An arginine on a strand near the N terminus lay at the centre of the site on small ribosomal subunit protein uS17 from Chloroflexota. Arginine offers a partner both a charged, hydrogen-bonding tip and a hydrocarbon stem, and here it was met by loops from both chains of an antibody Fv.

The target sequence was: MDRKKTRRIGKVISDTPEKTIIVGVSWSQKDRLYKKSTRRLTKLVAHDPKEEAKVGDSVVVEFSKPISKTKKWKLVEVIA

The starting Fv was: VH: QVQLQESGPGLVKPSQTLSLTCSFSGFSLNEEDMEVGWIRQPSGKGLEWLAYINNEDDKYYNPSLKSRLTISKDTSKNQVSLKITSVTAADTAVYFCARSHGLRFDYWGQGTLVTVSS VL: DIQMTQSTSSLSASVGDRVTITCRASQRIDGLLAWYQQKPGKAVKLLIYYASNLQSGVPSRFSGSGSGTDYTLTISSLQQEDFATYFCQQNYNEPGTFGQGTKLEIK

In silico complex, binder last:
Amino acid sequence: MDRKKTRRIGKVISDTPEKTIIVGVSWSQKDRLYKKSTRRLTKLVAHDPKEEAKVGDSVVVEFSKPISKTKKWKLVEVIA
Amino acid sequence: QVQLQESGPGLVKPSQTLSLTCSFSGFSLNEEDMEVGWIRQPSGKGLEWLAYINNEDDKYYNPSLKSRLTISKDTSKNQVSLKITSVTAADTAVYFCARSHGLRFDYWGQGTLVTVSS
Amino acid sequence: DIQMTQSTSSLSASVGDRVTITCRASQRIDGLLAWYQQKPGKAVKLLIYYASNLQSGVPSRFSGSGSGTDYTLTISSLQQEDFATYFCQQNYNEPGTFGQGTKLEIK
């Protein structure tokens, strides 16, 4: 089954691994009690071959199809 | 400066294959993160994305039209071509090519009208 | 496919007005949205990308906002050259679908 391109915006929370960034994508989930929204964070591992992104940057990452089981996302752009 | 220009047949008969060419300057599809795509607009209607091709020759098609579309590039000539098989009156539209960079179409051609009529 | 809805197909305004054009996605697109301007006989122009980033060369009277599913394009003081049709596009998932357009006309 072919996987379509998908994209996310998040903040870089780690750039320690070589040519790799960890991107936090936050989103809101409504509490089942209806009183408040709970914020959630999903961590994505993205390829950054030119090492353009640093911790704290807002970035766009893209997933189109599995290339390997370890790296599924790639950096598209650091948002200025 | 980036420019794109579409060329096409103007008039095509039903059941034939529509062939379009996008000629561009000011960038190359050899550059990483550059893509060229095709969008069409029937008269008085919205825009419909058709296909795009990137520097690595990856090809992406609108699933509703995928069986009828073929996109290709000639990087040495700075050209991208689109073919649409088995055309009907529903394929009558203005056809645009556009450069995609960073998930946006930042430069567009002026469009070329293709009419499908007996 | 993600459907993009521009609930207003036509909008009348005068030069100097503040104008807001809206776009709603059928599912969350979390800011992966662009705005375009189309005039008859002219190449389409990119205005806004990633919901709120102004494209180089676009006047600062244009701005974009929104999150989740609901997005707006604002023109803070309408100029004569701003009468055009405006489209949104999502790039959250392929295919990158467009709204049907909002035509901005002279009142």
């Amino acid at each position: 089954m072919d996987r379509k391109k998908t994209r996310r915006i998040g903040k870089v929370i780690s750039d320690t691994p070589e040519k790799t960034i960890i991107v936090g994508v936050s989103w809101s989930q409504k509490d089942r009690l209806y009183k408040k929204s709970t914020r959630r964070l999903t961590k994505l591992v993205a390829h950054d071959p030119k090492e353009e992104a640093k911790v704290g940057d807002s970035v766009v990452v893209e997933f189109s199809k599995p290339i390997s089981k370890t790296k599924k996302w790639k950096l598209v752009e650091v948002i200025a | 400066q980036v420019q794109l220009q579409e060329s096409g047949p103007g008039l095509v008969k039903p059941s034939q294959t529509l062939s379009l060419t996008c000629s561009f300057s000011g960038f190359s599809l050899n550059e990483e993160d550059m893509e060229v795509g095709w969008i069409r607009q029937p008269s008085g209607k919205g825009l419909e994305w058709l296909a795009y091709i990137n520097n690595e020759d990856d090809k992406y098609y609108n699933p509703s039209l995928k069986s009828r579309l073929t996109i290709s590039k000639d990087t040495s000539k700075n050209q991208v071509s689109l073919k649409i098989t088995s055309v009907t009156a529903a394929d009558t539209a203005v056809y645009f090519c556009a450069r995609s960079h960073g998930l946006r179409f930042d430069y567009w051609g002026q469009g070329t009208l293709v009419t499908v009529s007996s | 496919d993600i459907q993009m809805t521009q609930s207003t197909s036509s909008l009348s305004a005068s030069v100097g007005d503040r104008v807001t054009i809206t776009c709603r996605a059928s599912q969350r697109i979390d800011g992966l949205l662009a705005w375009y301007q189309q005039k008859p006989g002219k190449a389409v122009k990119l205005l806004i990308y990633y919901a709120s980033n102004l494209q180089s060369g676009v006047p600062s009277r244009f701005s974009g906002s929104g999150s989740g599913t609901d997005y707006t394009l604002t023109i803070s003081s309408l100029q004569q050259e701003d009468f055009a049709t405006y489209f949104c596009q999502q790039n959250y998932n392929e295919p990158g679908t467009f709204g049907q357009g909002t035509k901005l006309e002279i009142k």

All structures, and all judgments of whether a swap helped or hurt binding, were computed rather than measured. Binder residues carry the label VH or VL, unlabelled residues belong to the target, and numbering runs sequentially along each chain. Each mutant was made from and compared with the reference, the best design up to that point.

Provided VH L103I was present in CDR-H3, the binder's hold was predicted to tighten. Leucine had rested against Arg7, the central arginine. Isoleucine kept that contact and also reached Val76, while VH Tyr52 settled against Lys5. The two side chains are equal in size, so the gain probably came from shape, with the earlier branch fitting better between arginine and valine. This mutant became the reference.

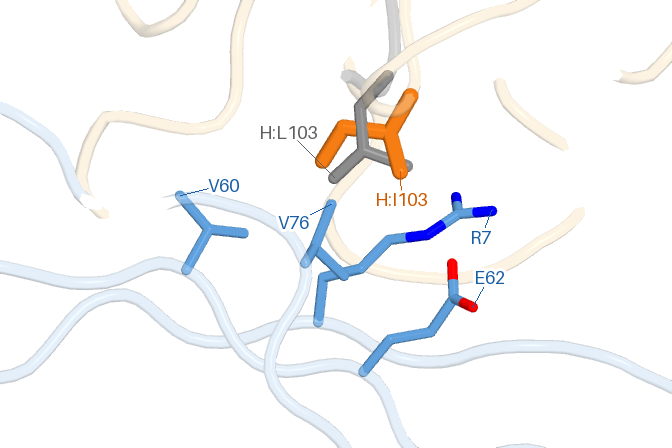
VH L103I is shown beside target Arg7, Val60, Glu62 and Val76, with the old side chain gray, the new one orange and target residues blue. In every panel, a dashed line is a polar contact in that particular model; only those that persist from model to model count as bonds in the text.

Once VL Y50M was made in CDR-L2, the modelled interaction was severely undermined. Tyrosine had covered Val60, Glu77 and Ile79 and hydrogen-bonded to Glu77. The mutant could not be placed reliably, so its contacts were unknown. Methionine is hydrophobic but has neither a flat ring nor a hydroxyl, which this partly greasy, partly polar patch may need. Tyrosine stayed.

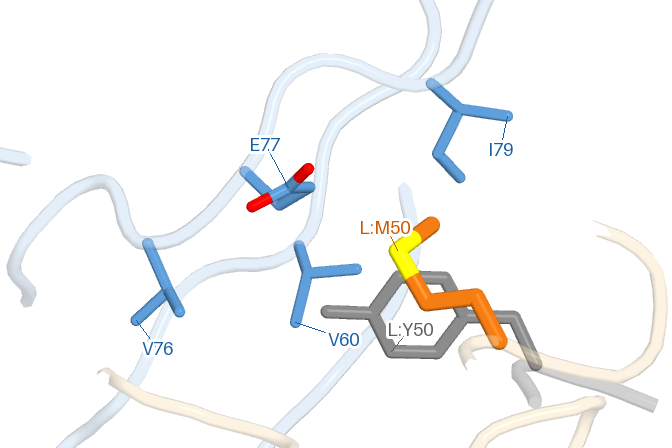
VL Y50M is shown with target Val60, Val76, Glu77 and Ile79.

VL Y92E and VL N93S within CDR-L3 together disfavored predicted binding. Glutamate kept the main-chain hydrogen bond with Arg7 but replaced tyrosine's packing and hydrogen bond on Arg8 with a salt bridge. Serine touched Thr6 as asparagine had, and VL Glu94 lost its packing against Lys4. A charge pair may have been poor compensation for a ring lying along the arginine, although neither swap could be blamed alone. Both were dropped.

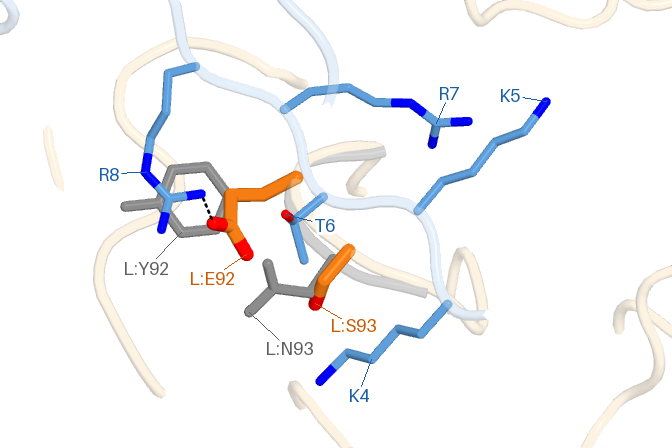
VL Y92E and VL N93S are shown with target Lys4, Lys5, Thr6, Arg7 and Arg8.

With VH E32Q present in CDR-H1, the binder's grip was expected to stay about the same. Glutamate had formed a salt bridge with Lys50, on a target loop, whereas glutamine only grazed it. That bridge apparently contributed little, as is common when water competes for both charges. The reference was unchanged.

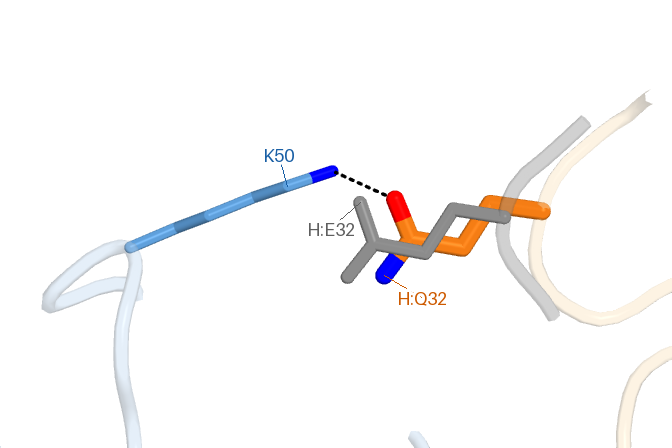
VH E32Q is shown with target Lys50.

Once VL L32F and VL E94D were made, the computed interaction was greatly weakened. In CDR-L1, leucine had nestled against Arg7, Arg8 and Ile9. In CDR-L3, glutamate had lain along Lys4 and Lys5, bonded to the Lys5 backbone and paired with the charge of Arg7. No dependable structure emerged for the mutant. A bulkier ring might have crowded the strand, or a shorter acid might have fallen short, and this pair could not separate the two. Neither was kept.

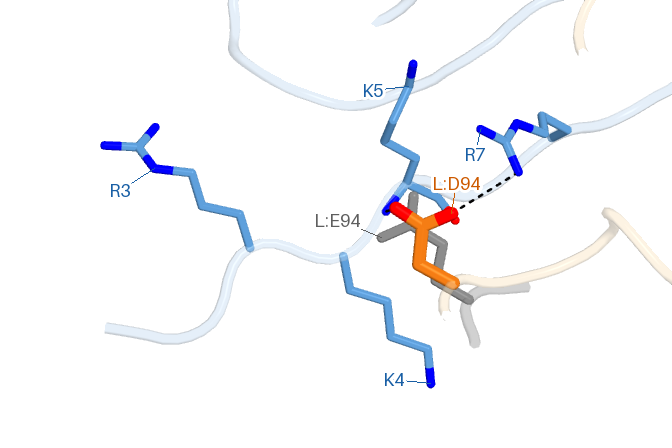
VL E94D is shown with target Arg3, Lys4, Lys5 and Arg7.

VL D30N within CDR-L1 favored binding in the prediction. Aspartate had hardly reached Ile9, but asparagine packed against it and hydrogen-bonded to its backbone. An amide can donate a hydrogen bond where a carboxylate cannot, and is cheaper to place beside a hydrophobic residue, which plausibly explained the gain. Elsewhere VL Tyr50 picked up Ile9, while VH Tyr52 let go of Lys5 and Arg7, and VH Lys66 lost its packing on Asp2. The swap joined the reference.

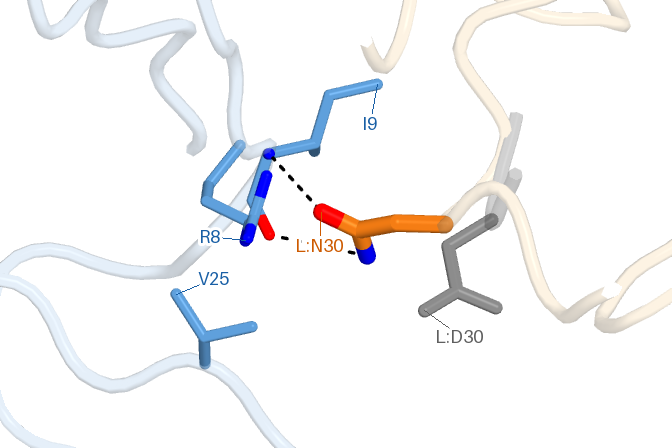
VL D30N is shown with target Arg8, Ile9 and Val25.

Provided VL R28Y and VL Y50M were both present, the hold was predicted to loosen sharply. The CDR-L1 arginine had merely brushed Trp27 and Ser28, whereas VL Tyr50 had spanned Ile9, Val60 and Ile79 and bonded to Glu77. The mutant's placement was uncertain. Since VL Y50M had been very damaging alone, it probably sufficed here, and the added swap brought no rescue. The reference stood.

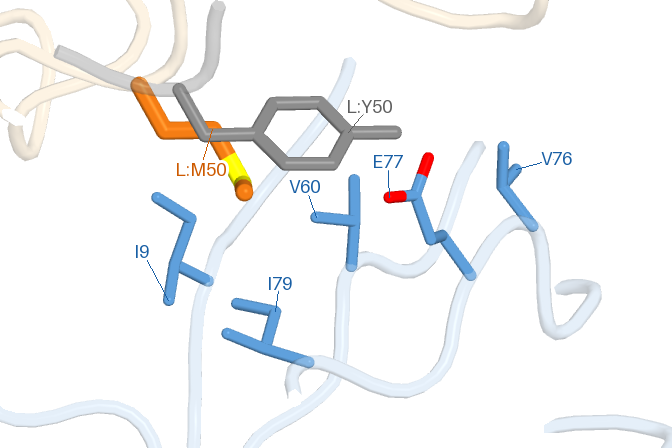
VL Y50M is shown with target Ile9, Val60, Val76, Glu77 and Ile79.

Once VH I103N was made, the predicted interaction was badly undermined. Asparagine still lay against Arg7 and even added a hydrogen bond to it, but gave up isoleucine's contact with Val76. The position seemed to reward nonpolar packing, for which an extra hydrogen bond was no substitute. Isoleucine was retained.

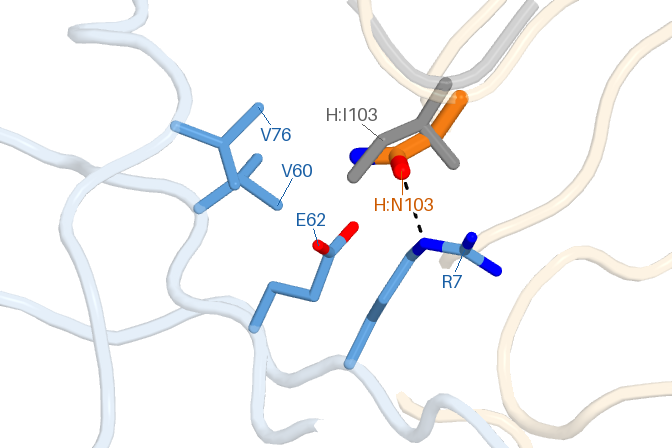
VH I103N is shown with target Arg7, Val60, Glu62 and Val76.

VL N93Q had an essentially neutral influence on modelled binding. Asparagine had leaned on Thr6, and the longer glutamine reached Lys4 as well. Touching more of the target thus brought no evident benefit, and the swap was not carried forward.

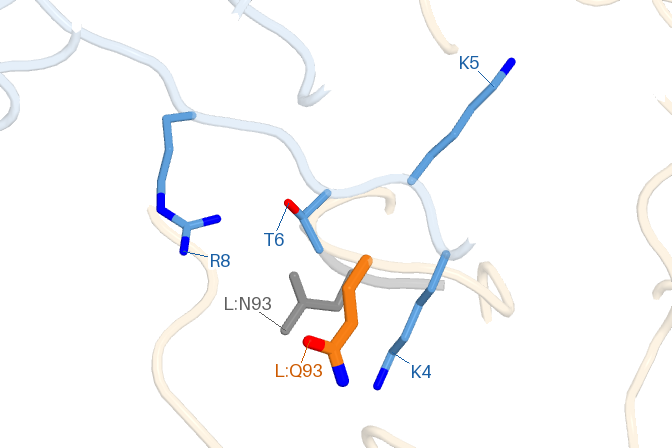
VL N93Q is shown with target Lys4, Lys5, Thr6 and Arg8.

With VL Y92F in place, the hold was expected to remain much as before. Phenylalanine lost the hydrogen bond to Arg8 but preserved both the packing on it and the main-chain bond with Arg7. The hydroxyl therefore looked dispensable, which fitted the idea that the earlier glutamate mutant had suffered from losing the ring. The reference kept tyrosine.

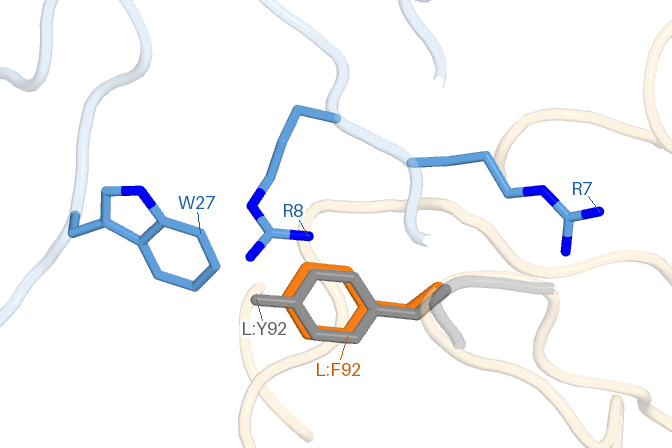
VL Y92F is shown with target Arg7, Arg8 and Trp27.

Once VL N30V was made, the computed interaction became far weaker. Asparagine had engaged Ile9 through both packing and a bond to its backbone, and the valine mutant gave no trustworthy arrangement for comparison. Valine's side chain, like aspartate's, cannot donate a hydrogen bond, and its branching may also have fitted poorly. Asparagine stayed.

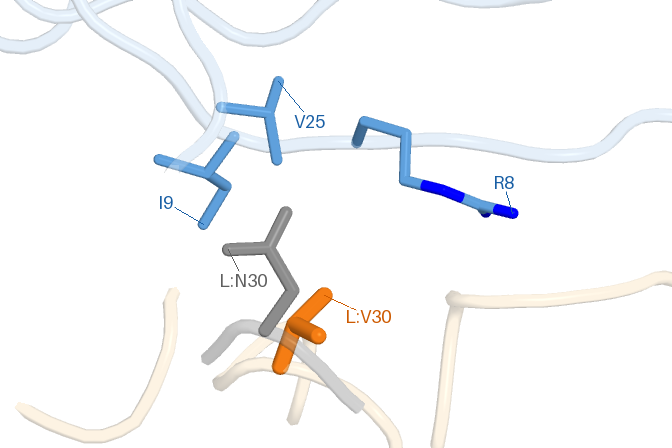
VL N30V is shown with target Arg8, Ile9 and Val25.

VH E32A had little influence on predicted binding. The salt bridge to Lys50 disappeared, and alanine made no lasting contact with the target. Together with the glutamine result, this suggested that neither charge nor length mattered much here. The reference remained as it was.

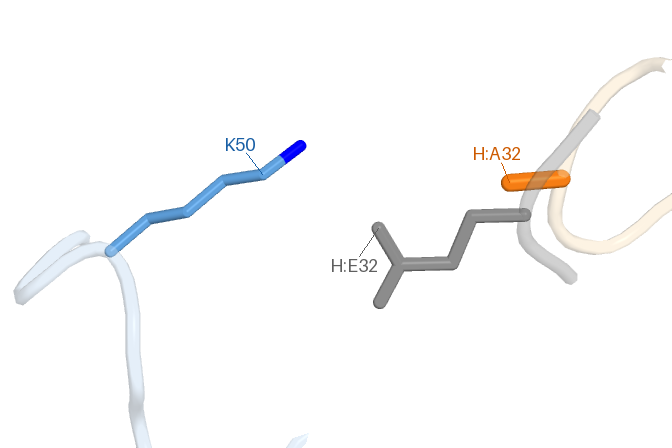
VH E32A is shown with target Lys50.

When VL Y50M was the only swap on the current reference, the hold was predicted to loosen drastically. It removed the ring that lay over Ile9, Val60 and Ile79, along with the hydrogen-bond partner of Glu77, and again no binding geometry could be trusted. Having VL Asn30 on Ile9 had evidently not made the tyrosine expendable, and the swap was discarded.

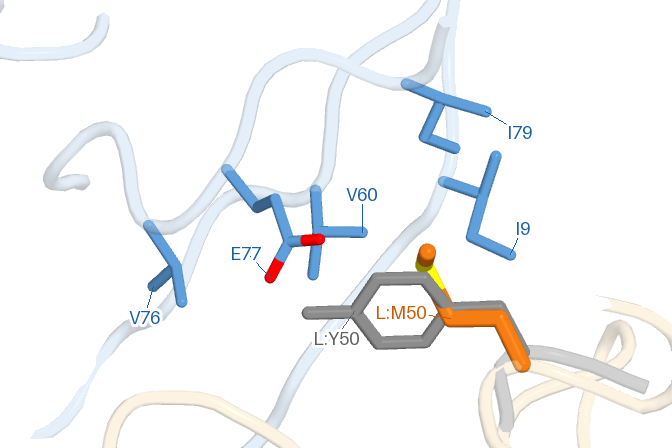
VL Y50M is shown among target Ile9, Val60, Val76, Glu77 and Ile79.

Once VH I103D was made, the modelled interaction was heavily undermined. Isoleucine had bridged Arg7 and Val76, while the aspartate mutant could not be positioned with confidence. An acid beside an arginine can look attractive, but as with asparagine, a small polar group probably could not replace the hydrophobic fit. Isoleucine again stayed.

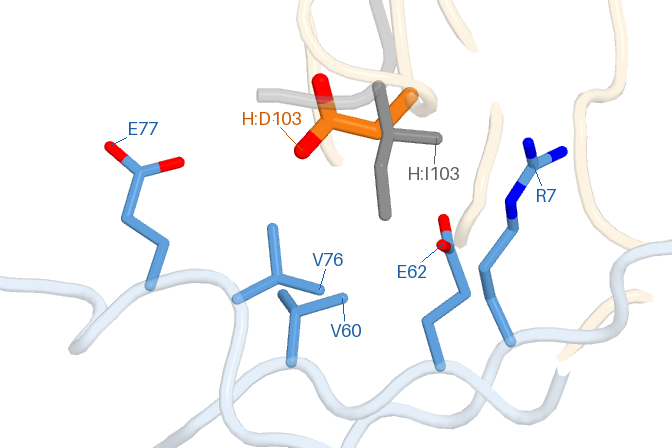
VH I103D, laid onto the earlier design's pose, is shown with target Arg7, Val60, Glu62, Val76 and Glu77.

VH E56S in CDR-H2 and VL N91Y in CDR-L3 together strongly disfavored computed binding. Neither residue at VH position 56 touched the target consistently, and VL position 91 kept its backbone hydrogen bond to Arg7. However, VH Ile103 lost Val76. The large tyrosine may have disturbed CDR-H3, but the swapped residues' own contacts did not explain the result, and neither was tested alone. Both were set aside.

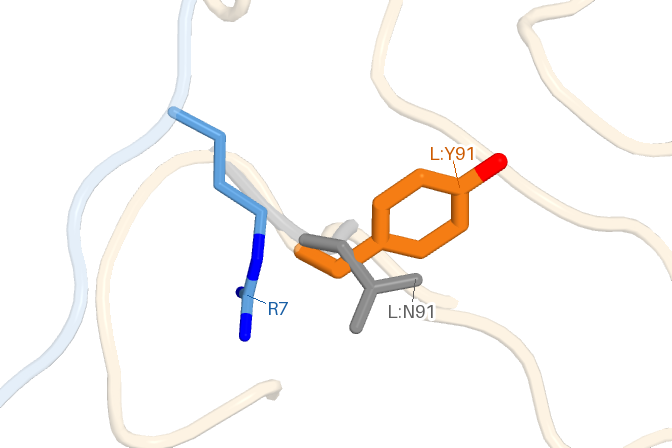
VL N91Y is shown with target Arg7.

Provided VH G102K and VL E94D were present, the binder's hold was predicted to tighten. In CDR-H3, glycine had scarcely met Val76 and Glu77, whereas lysine packed against both and hydrogen-bonded to the Val76 backbone. Aspartate preserved glutamate's contacts with Lys5 and its salt bridge to Arg7, and also touched Lys4. VH Tyr52 regained its bond to Arg7, and VH Lys66 its packing on Asp2. The lysine's new contacts offered a plausible explanation, but the credit belonged to the pair, and both swaps were kept. Aspartate's fit here also pointed to VL L32F as the likelier cause of the earlier loss.

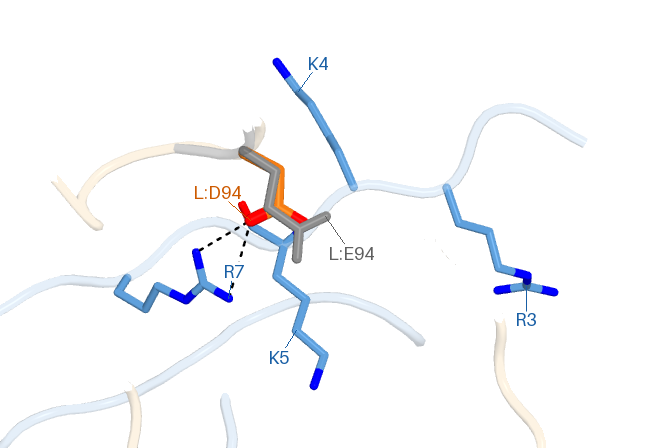
VL E94D is shown beside target Arg3, Lys4, Lys5 and Arg7.

The best design of the series combined VH G102K, VH L103I, VL D30N and VL E94D. It ranked far above the start in predicted binding, and its interface was modelled with confidence.

Its sequence was: VH: QVQLQESGPGLVKPSQTLSLTCSFSGFSLNEEDMEVGWIRQPSGKGLEWLAYINNEDDKYYNPSLKSRLTISKDTSKNQVSLKITSVTAADTAVYFCARSHKIRFDYWGQGTLVTVSS VL: DIQMTQSTSSLSASVGDRVTITCRASQRINGLLAWYQQKPGKAVKLLIYYASNLQSGVPSRFSGSGSGTDYTLTISSLQQEDFATYFCQQNYNDPGTFGQGTKLEIK

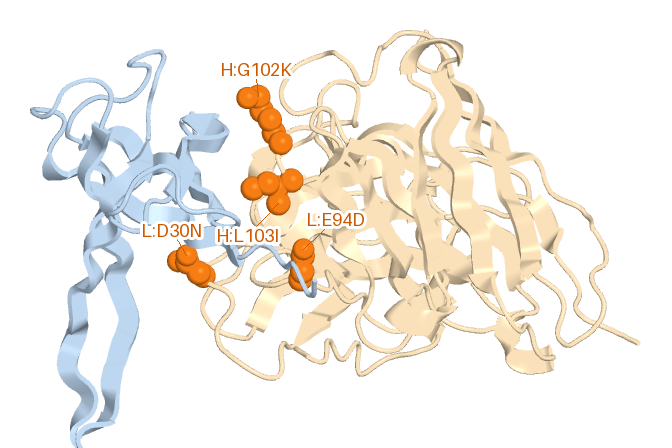
The whole final complex is shown with the target pale blue, the binder pale orange and the side chains that differ from the start as orange spheres.

Overall, the predictions favored a binder that followed the target from Lys4 to Ile9 and covered the adjoining patch of Val60, Val76, Glu77 and Ile79. Along the first stretch, they favored an amide at VL 30 for the Ile9 backbone, probably leucine at VL 32, and an aromatic ring at VL 92 against Arg8. Main-chain bonds from CDR-L3 and an acid of either length at VL 94 engaged Lys5 and Arg7. On the patch, they favored tyrosine at VL 50 and a branched hydrophobic isoleucine at VH 103, with lysine at VH 102 when accompanied by aspartate at VL 94. VH 32 tolerated the loss of its charge, and VL 93 a longer amide.

The predictions argued against small polar or acidic residues at VH 103, methionine at VL 50 and valine at VL 30. Less certainly, since the evidence came from paired swaps, they also discouraged larger rings at VL 32 and VL 91 and an acid at VL 92. Although the site was rich in arginine and lysine, close packing and hydrogen bonds to its backbone were favored over added negative charge.